# Editing a nanobody against Crl

The target is the sigma factor-binding protein Crl from Enterobacterales.

Target sequence: MGLKSRLIKRFASLGPYLREDQCGDNRFFFDCLAVCVSIKPAPETREFWGWWLELDAQEQTLFYSYRFGLFDKAGNWLDEPIKEPEVQTKVRTTQQDFHIRLKNLVQELEPPFSLSERP

Starting nanobody, numbered sequentially along the chain: QVQLQESGGGLVQPGGSLRLSCAASGFTSGPYLSYWVRQAPEKGLEWVSTILHSTGDTYYKDSVKGRFTVSRDNAKNTLYLQMNSLKPEDAAQYYCATVVPGPKGTKYRGQGTQVTVSS

Predicted structure:
């Protein structure tokens, strides 16, 4: 049983963030749409400020990389700077809350994983 | 295979209330957001309300603010629309829709449930 099969259910329990179709054997992808940019466009074309996370497993360490930006109408993440302070705060809060839960979960795995920022 | 099934429509007098439900199944990854749209005869689709799954934040069309409430039951994977103080102009076929991870903001929409408002 590979690492993905072992961990996917545990990672899915962290909330509606895990994107299983974008996960690989040793790579896990999460994202969060935190703040709607505007409700004026049709719902399917709306854009969101938020974050995405890549985890890369090497041995018993998960290396993480968070990125913050815009989820555009085509469904792609863009590295657009979030300029509005209220939006920045809300996006960052969602990421920090998630990171605490991720850290606790990986420490509870058997065998446990270390969690380290990607260089 | 993703399936969405609306229920709870019916005939109600002006000023009355209805609660619509949308049961969802078949997702590989958790949805990003869910929303309600409606269509009256000879009209296009009109957006009504959205809920973000990550934050629980809700958004409403101006004409329904204060009268309609969108919510989710995560355990049942069910979306709700509580409609109070119904007006004749609210009569329509109501559809739930969900945006999931995938190419071009993959979205699914149910077959709808009819709301009729008449004395």
């Amino acid at each position: 049983m590979g690492l993905k099969s072992r961990l996917i259910k545990r990672f899915a329990s962290l909330g509606p963030y895990l994107r299983e179709d974008q996960c690989g054997d040793n790579r896990f992808f999460f994202d969060c749409l935190a703040v709607c940019v505007s409700i004026k466009p049709a719902p399917e074309t709306r854009e969101f400020w938020g974050w995405w996370l890549e985890l890369d497993a090497q041995e018993q360490t998960l290396f993480y990389s968070y990125r913050f930006g815009l989820f555009d109408k085509a469904g792609n993440w863009l590295d657009e700077p979030i300029k509005e302070p209220e939006v920045q705060t809300k996006v960052r809060t969602t990421q920090q809350d998630f990171h605490i839960r991720l850290k606790n979960l990986v420490q509870e795995l058997e065998p446990p994983f270390s969690l380290s920022e990607r260089p | 295979q993703v399936q969405l099934q609306e229920s709870g429509g019916g005939l109600v007098q002006p000023g009355g209330s209805l609660r619509l439900s949308c049961a969802a199944s078949g997702f590989t990854s958790g949805p990003y957001l869910s929303y309600w749209v409606r269509q009256a005869p000879e009209k296009g689709l009109e957006w009504v309300s959205t809920i973000l799954h990550s934050t629980g934040d809700t958004y409403y069309k101006d004409s329904v603010k204060g009268r309609f409430t969108v919510s989710r039951d995560n355990a049942k994977n069910t979306l709700y629309l509580q409609m109070n103080s119904l007006k004749p102009e609210d009569a329509a076929q109501y559809y739930c829709a969900t945006v999931v991870p995938g190419p071009k903001g993959t979205k699914y929409r149910g077959q709808g449930t009819q709301v009729t408002v008449s004395s």

Every structure and every effect on binding described here is a computational prediction, not a measurement.

## Round 1

Q: What does L33->F in the binder's CDR1 do?

A: The variant ranks about the same, so the starting design remains the parent sequence. Leucine rests against target F48. The larger phenylalanine also reaches target L33 and P43, without an evident benefit.

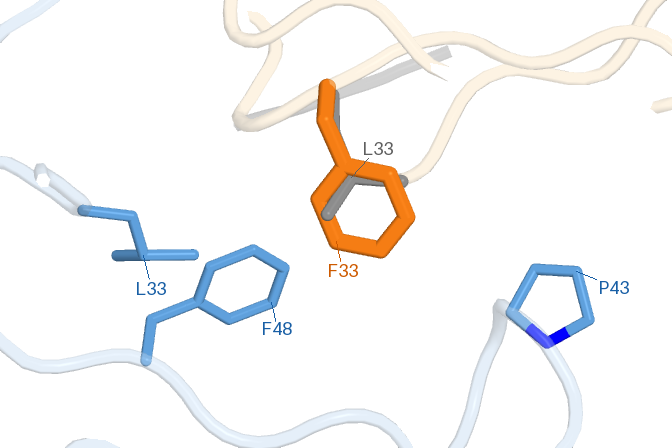
L33->F beside target L33, P43 and F48, with the old side chain gray, the new one orange and target residues blue. Here and below, any dashes link polar atoms that lie close in one sampled model; only those that persist from model to model count as bonds in the text.

## Round 2

Q: How does S54->D in CDR2 fare?

A: It is expected to be a far weaker binder and is dropped. Aspartate keeps serine's hydrogen bonds with target Y17 and L33, adding contact with target C32 and a salt bridge to target R19. These contacts do not explain the loss, though confining a charge here may cost more than the bridge repays.

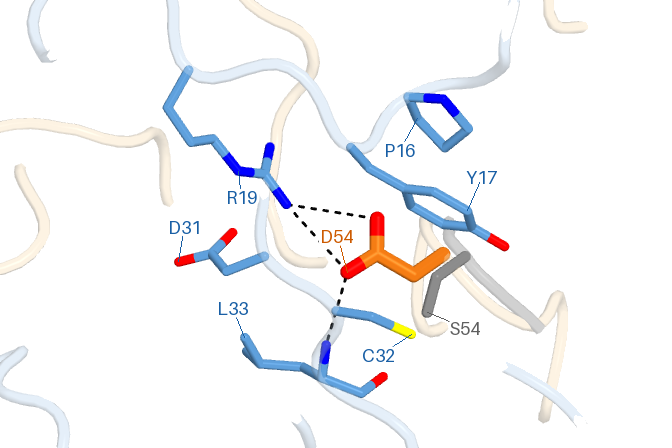
S54->D among target Y17, R19, D31, C32 and L33.

## Round 3

Q: What happens with L33->F/P101->H, spanning CDR1 and CDR3?

A: The pair ranks better, and both edits enter the parent sequence. Phenylalanine again reaches target L33, P43 and F48. Histidine retains proline's contact with target R19 and extends to target Q22. Since L33->F alone is neutral, the gain probably comes from histidine or from the combination.

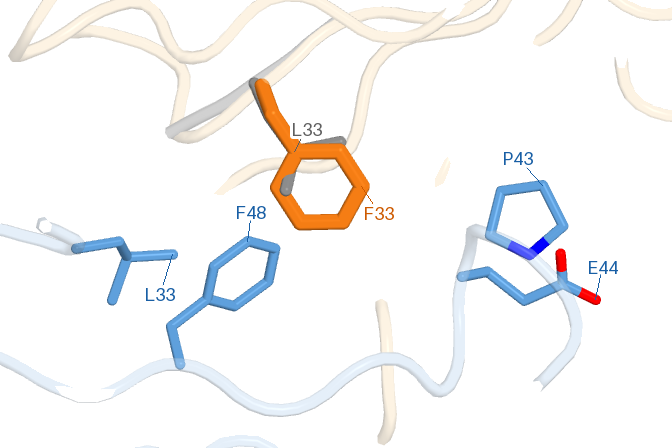
L33->F with target L33, P43, E44 and F48.

## Round 4

Q: What follows from G105->R in CDR3?

A: A stronger binder is expected, and the edit is carried forward. Glycine only grazes target A74. Arginine lies against target F71, K73, A74 and G75 and hydrogen-bonds to the backbone of target E44, R46 and D72.

Its long side chain ends in hydrogen-bond donors suited to backbone carbonyls. That anchoring seems to outweigh two losses: binder F33's contact with target P43, and binder K107's salt bridge with target E44.

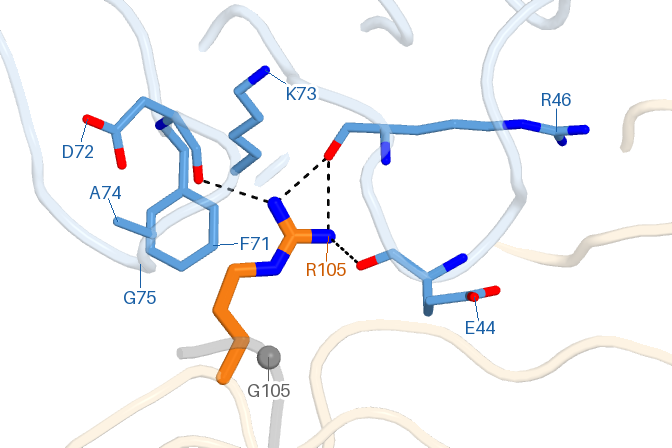
G105->R with target E44, R46 and F71 through G75.

## Round 5

Q: Does P31->A/Y32->I in CDR1 change the ranking?

A: It ranks about level with the parent sequence, which stays. Binder position 31 is peripheral with either residue. Isoleucine preserves tyrosine's hydrophobic contacts with target L33 and F71 but gives up target R19 and D31. Among other shifts, binder H101 gains a hydrogen bond to target D31, possibly replacing tyrosine's.

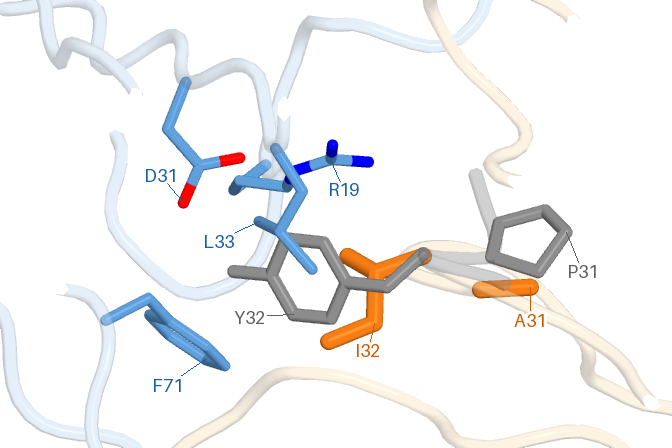
P31->A/Y32->I near target R19, D31, L33 and F71.

## Round 6

Q: How does Y32->H/Y59->V, in CDR1 and CDR2, compare?

A: This variant ranks worse and is set aside. Histidine keeps tyrosine's partners and adds a hydrogen bond to target R19. Valine scarcely reaches target C36 and I39, losing Y59's packing and its hydrogen bond to the C36 backbone. That is a plausible cause, but neither edit is tested alone.

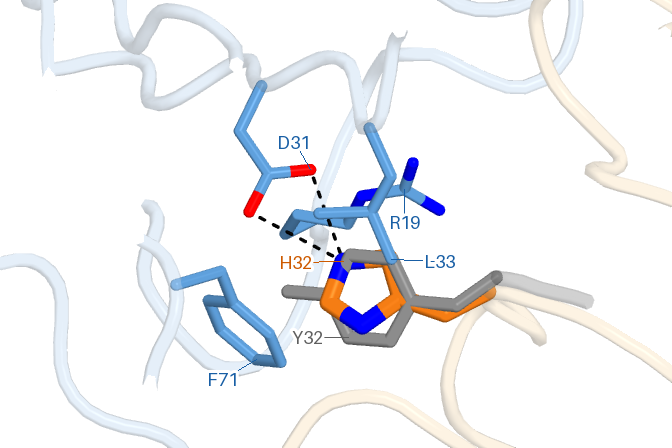
Y32->H with target R19, D31, L33 and F71.

## Round 7

Q: What is the effect of G30->S in CDR1?

A: Predicted binding is about unchanged, and glycine stays. Serine adds contact with target P16. The hydrogen bond to target R19 persists, as it uses the binder's backbone and needs no side chain.

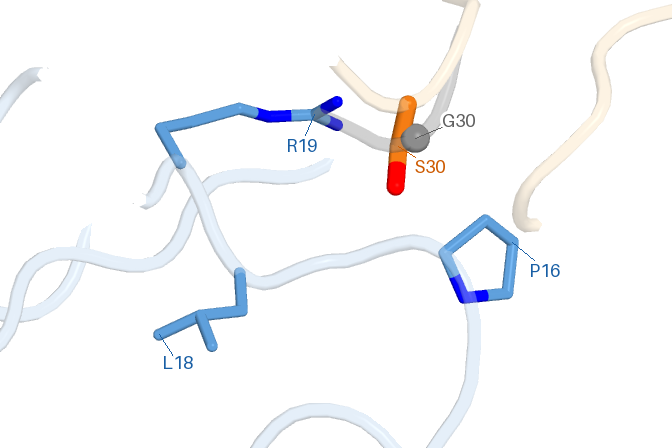
G30->S beside target P16, L18 and R19.

## Round 8

Q: What about T28->Q, also in CDR1?

A: The ranking holds steady, and the edit is not kept. Both residues only skim target E20, suggesting that this position contributes little to the interface.

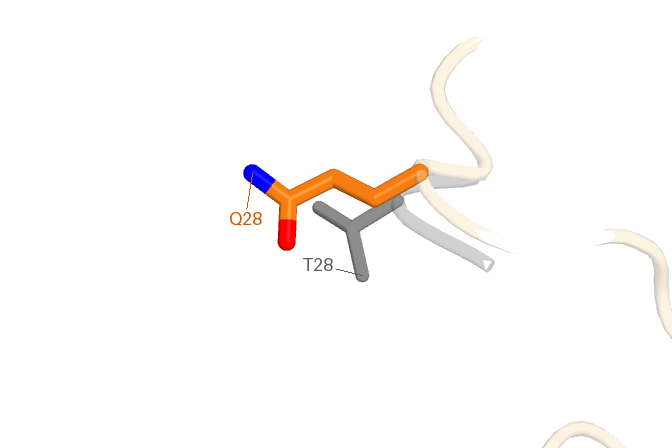
T28->Q, with no target residue close enough to be drawn.

## Round 9

Q: Where does G30->N/F33->M in CDR1 rank?

A: It ranks far worse, so the parent sequence stands. Asparagine adds contact with target P16 and a hydrogen bond to the backbone of target L18. Methionine still meets target F48 but loses target L33, while binder L52 and H101 lose their packing with target A34 and Q22, respectively. The loops may sit less well, but neither edit can be singled out.

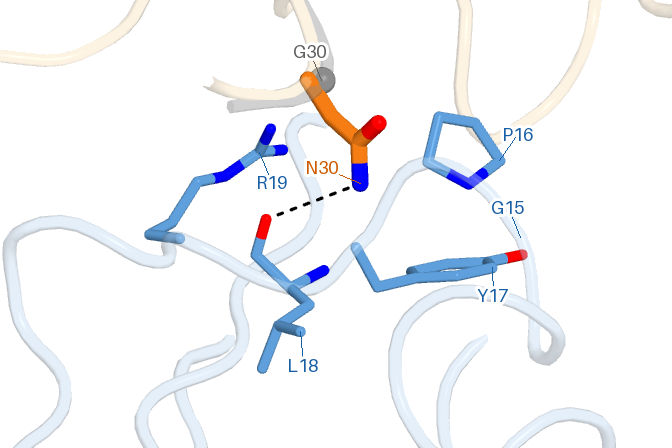
G30->N alongside target G15 through R19.

## Round 10

Q: What does G30->E do in CDR1?

A: It is expected to bind about as well and is not adopted. Like serine, glutamate meets target P16 and preserves the backbone hydrogen bond to target R19. Binder F33 loses touch with target L33, so that loss alone is unlikely to explain round 9.

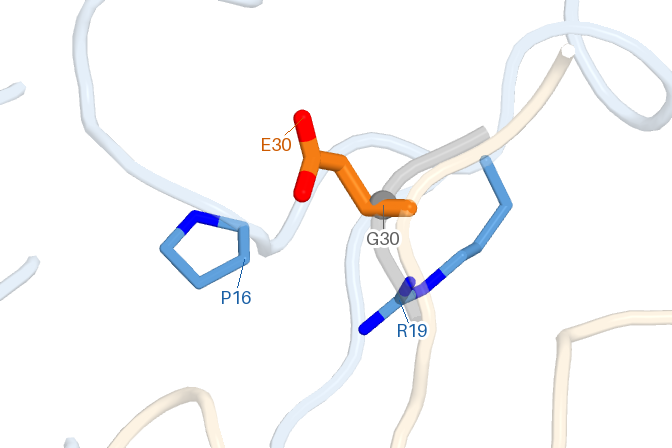
G30->E with target P16 and R19.

## Round 11

Q: How does K107->T in CDR3 turn out?

A: The variant is expected to be a stronger binder and becomes the parent sequence. Both residues rest against target E44, and lysine's salt bridge is already gone. Binder T50 loses its hydrogen bond to target R46, and binder T55 its contact with target A34. The contacts do not account for the gain. Perhaps a short, neutral residue suits a loop that now carries R105.

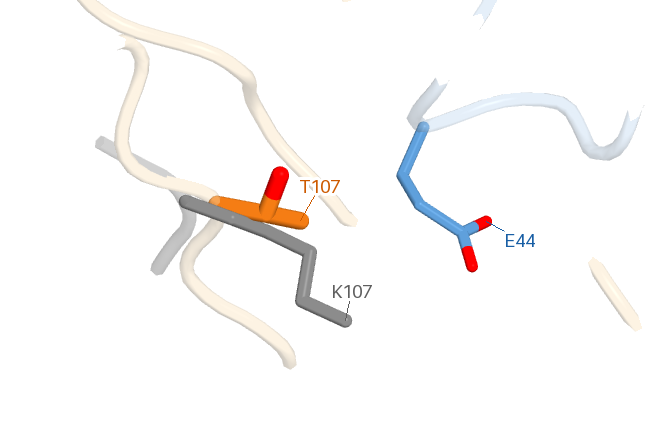
K107->T beside target E44.

## Round 12

Q: What comes of Y32->Q/L52->F, in CDR1 and CDR2?

A: The pair ranks far worse and is discarded. In the parent sequence, Y32 covers target R19, D31, L33 and F71, while L52 fits against target A34 and F48. The variant cannot be placed reliably on Crl, so its contacts are unknown. Lost hydrophobic packing at 32 and crowding at 52 are both possibilities.

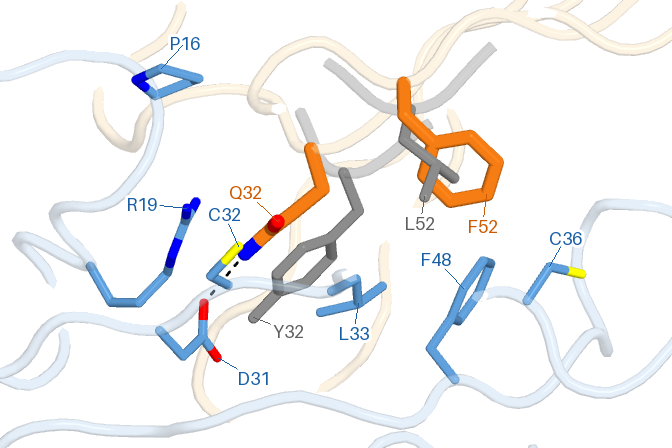
Y32->Q/L52->F with target residues including R19, D31, L33 and F48.

## Round 13

Q: Does K104->M in CDR3 make a difference?

A: It ranks much the same, and lysine is retained. Either side chain merely brushes target A74, so the charge seems unimportant. Hydrogen bonds shift at binder G30 and S54 with no clear net effect.

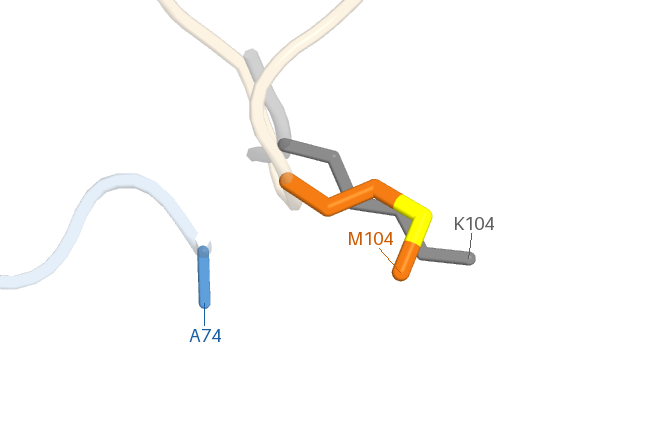
K104->M near target A74.

## Round 14

Q: How does the binder respond to G102->Y in CDR3?

A: Expected binding stays similar, and the parent sequence is unchanged. Tyrosine settles against target D21, which glycine hardly reaches, and binder K104 gains a hydrogen bond to target N76. These additions bring no evident advantage.

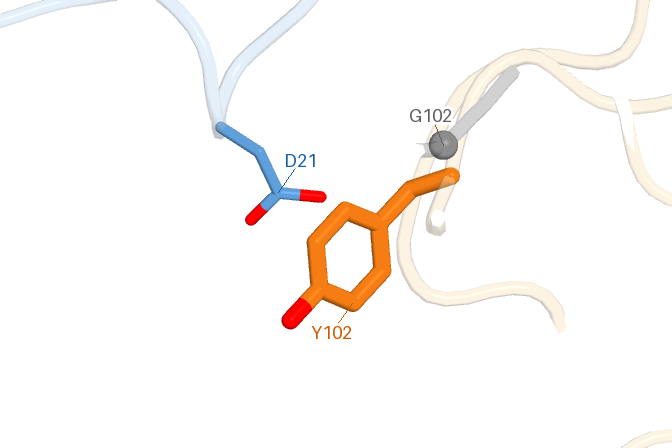
G102->Y beside target D21.

## Round 15

Q: What is the result of Y32->M/S54->D, in CDR1 and CDR2?

A: A far weaker binder is expected, and neither edit is kept. Methionine holds on to target R19, L33 and F71 but loses tyrosine's hydrogen bond to target D31. Aspartate again forms a salt bridge with target R19, yet sits near the negatively charged target D31. Round 2 suggests that aspartate alone could cause this drop, perhaps partly through repulsion.

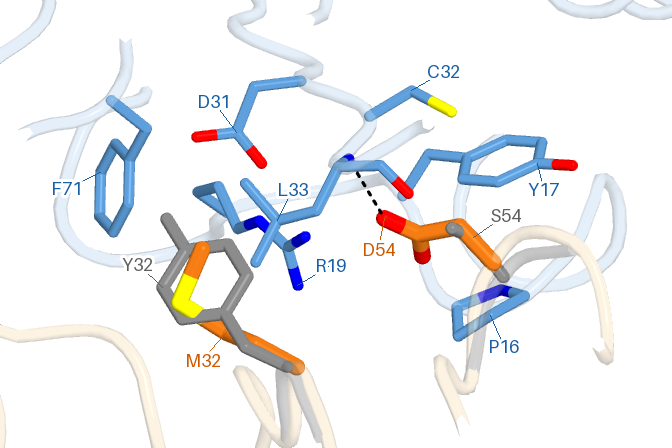
Y32->M/S54->D among target Y17, R19, D31, L33 and F71.

## Round 16

Q: What happens with S54->R in CDR2?

A: It ranks worse, so serine stays. Arginine contacts target Y17 and C32 but loses serine's hydrogen bonds with target Y17 and L33. With both charges disfavored, the site appears to prefer a small, neutral residue.

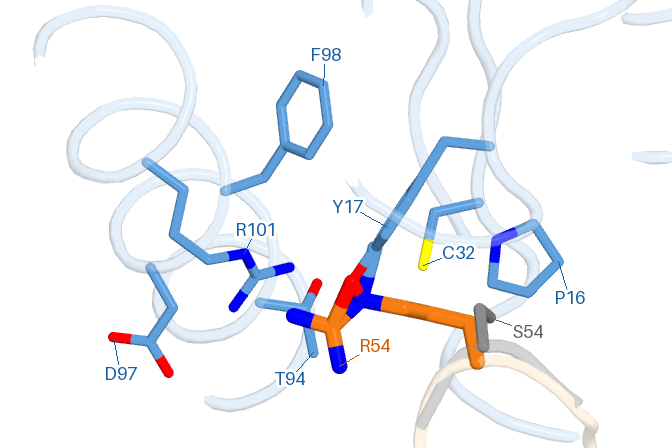
S54->R with target residues including P16, Y17, C32 and D97.

## What does Crl want from a binder?

The best design carries L33->F/P101->H/G105->R/K107->T and ranks far better than the start, with a confidently predicted interface.

Final sequence: QVQLQESGGGLVQPGGSLRLSCAASGFTSGPYFSYWVRQAPEKGLEWVSTILHSTGDTYYKDSVKGRFTVSRDNAKNTLYLQMNSLKPEDAAQYYCATVVHGPKRTTYRGQGTQVTVSS

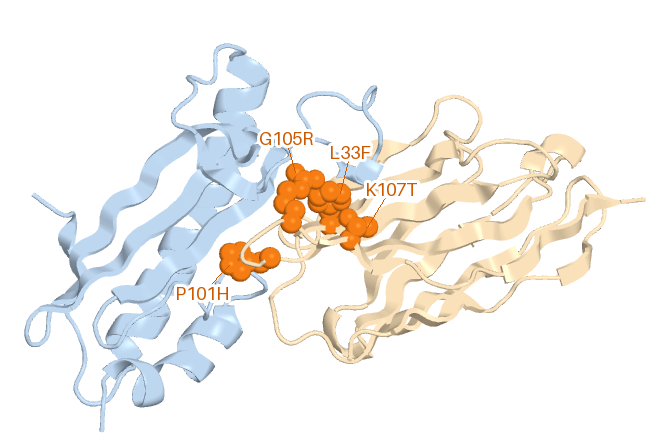
The final complex, with Crl pale blue, the nanobody pale orange and side chains that differ from the start as orange spheres.

In CDR3, the predictions favor arginine at 105 to reach the target backbone, alongside threonine at 107. They also favor histidine at 101, facing target R19, D21 and Q22, together with phenylalanine at CDR1 position 33 against target L33 and F48. Binder position 32 suits a side chain that covers target L33 and F71, whether tyrosine or, in one paired edit, isoleucine.

In CDR2, they favor a small, hydrogen-bonding serine at 54. Hydrophobic L52 and aromatic Y59 also look worth keeping, though that evidence comes from paired edits. Binder Y35 and W47 supply aromatic contacts around target P43, and binder D57 forms a salt bridge with target K90, but none of these is varied.

The predictions argue against charge at binder position 54 and against the pairs G30->N/F33->M, Y32->H/Y59->V and Y32->Q/L52->F. The single edits at binder positions 28, 30, 102 and 104 make little difference, even when they add contacts.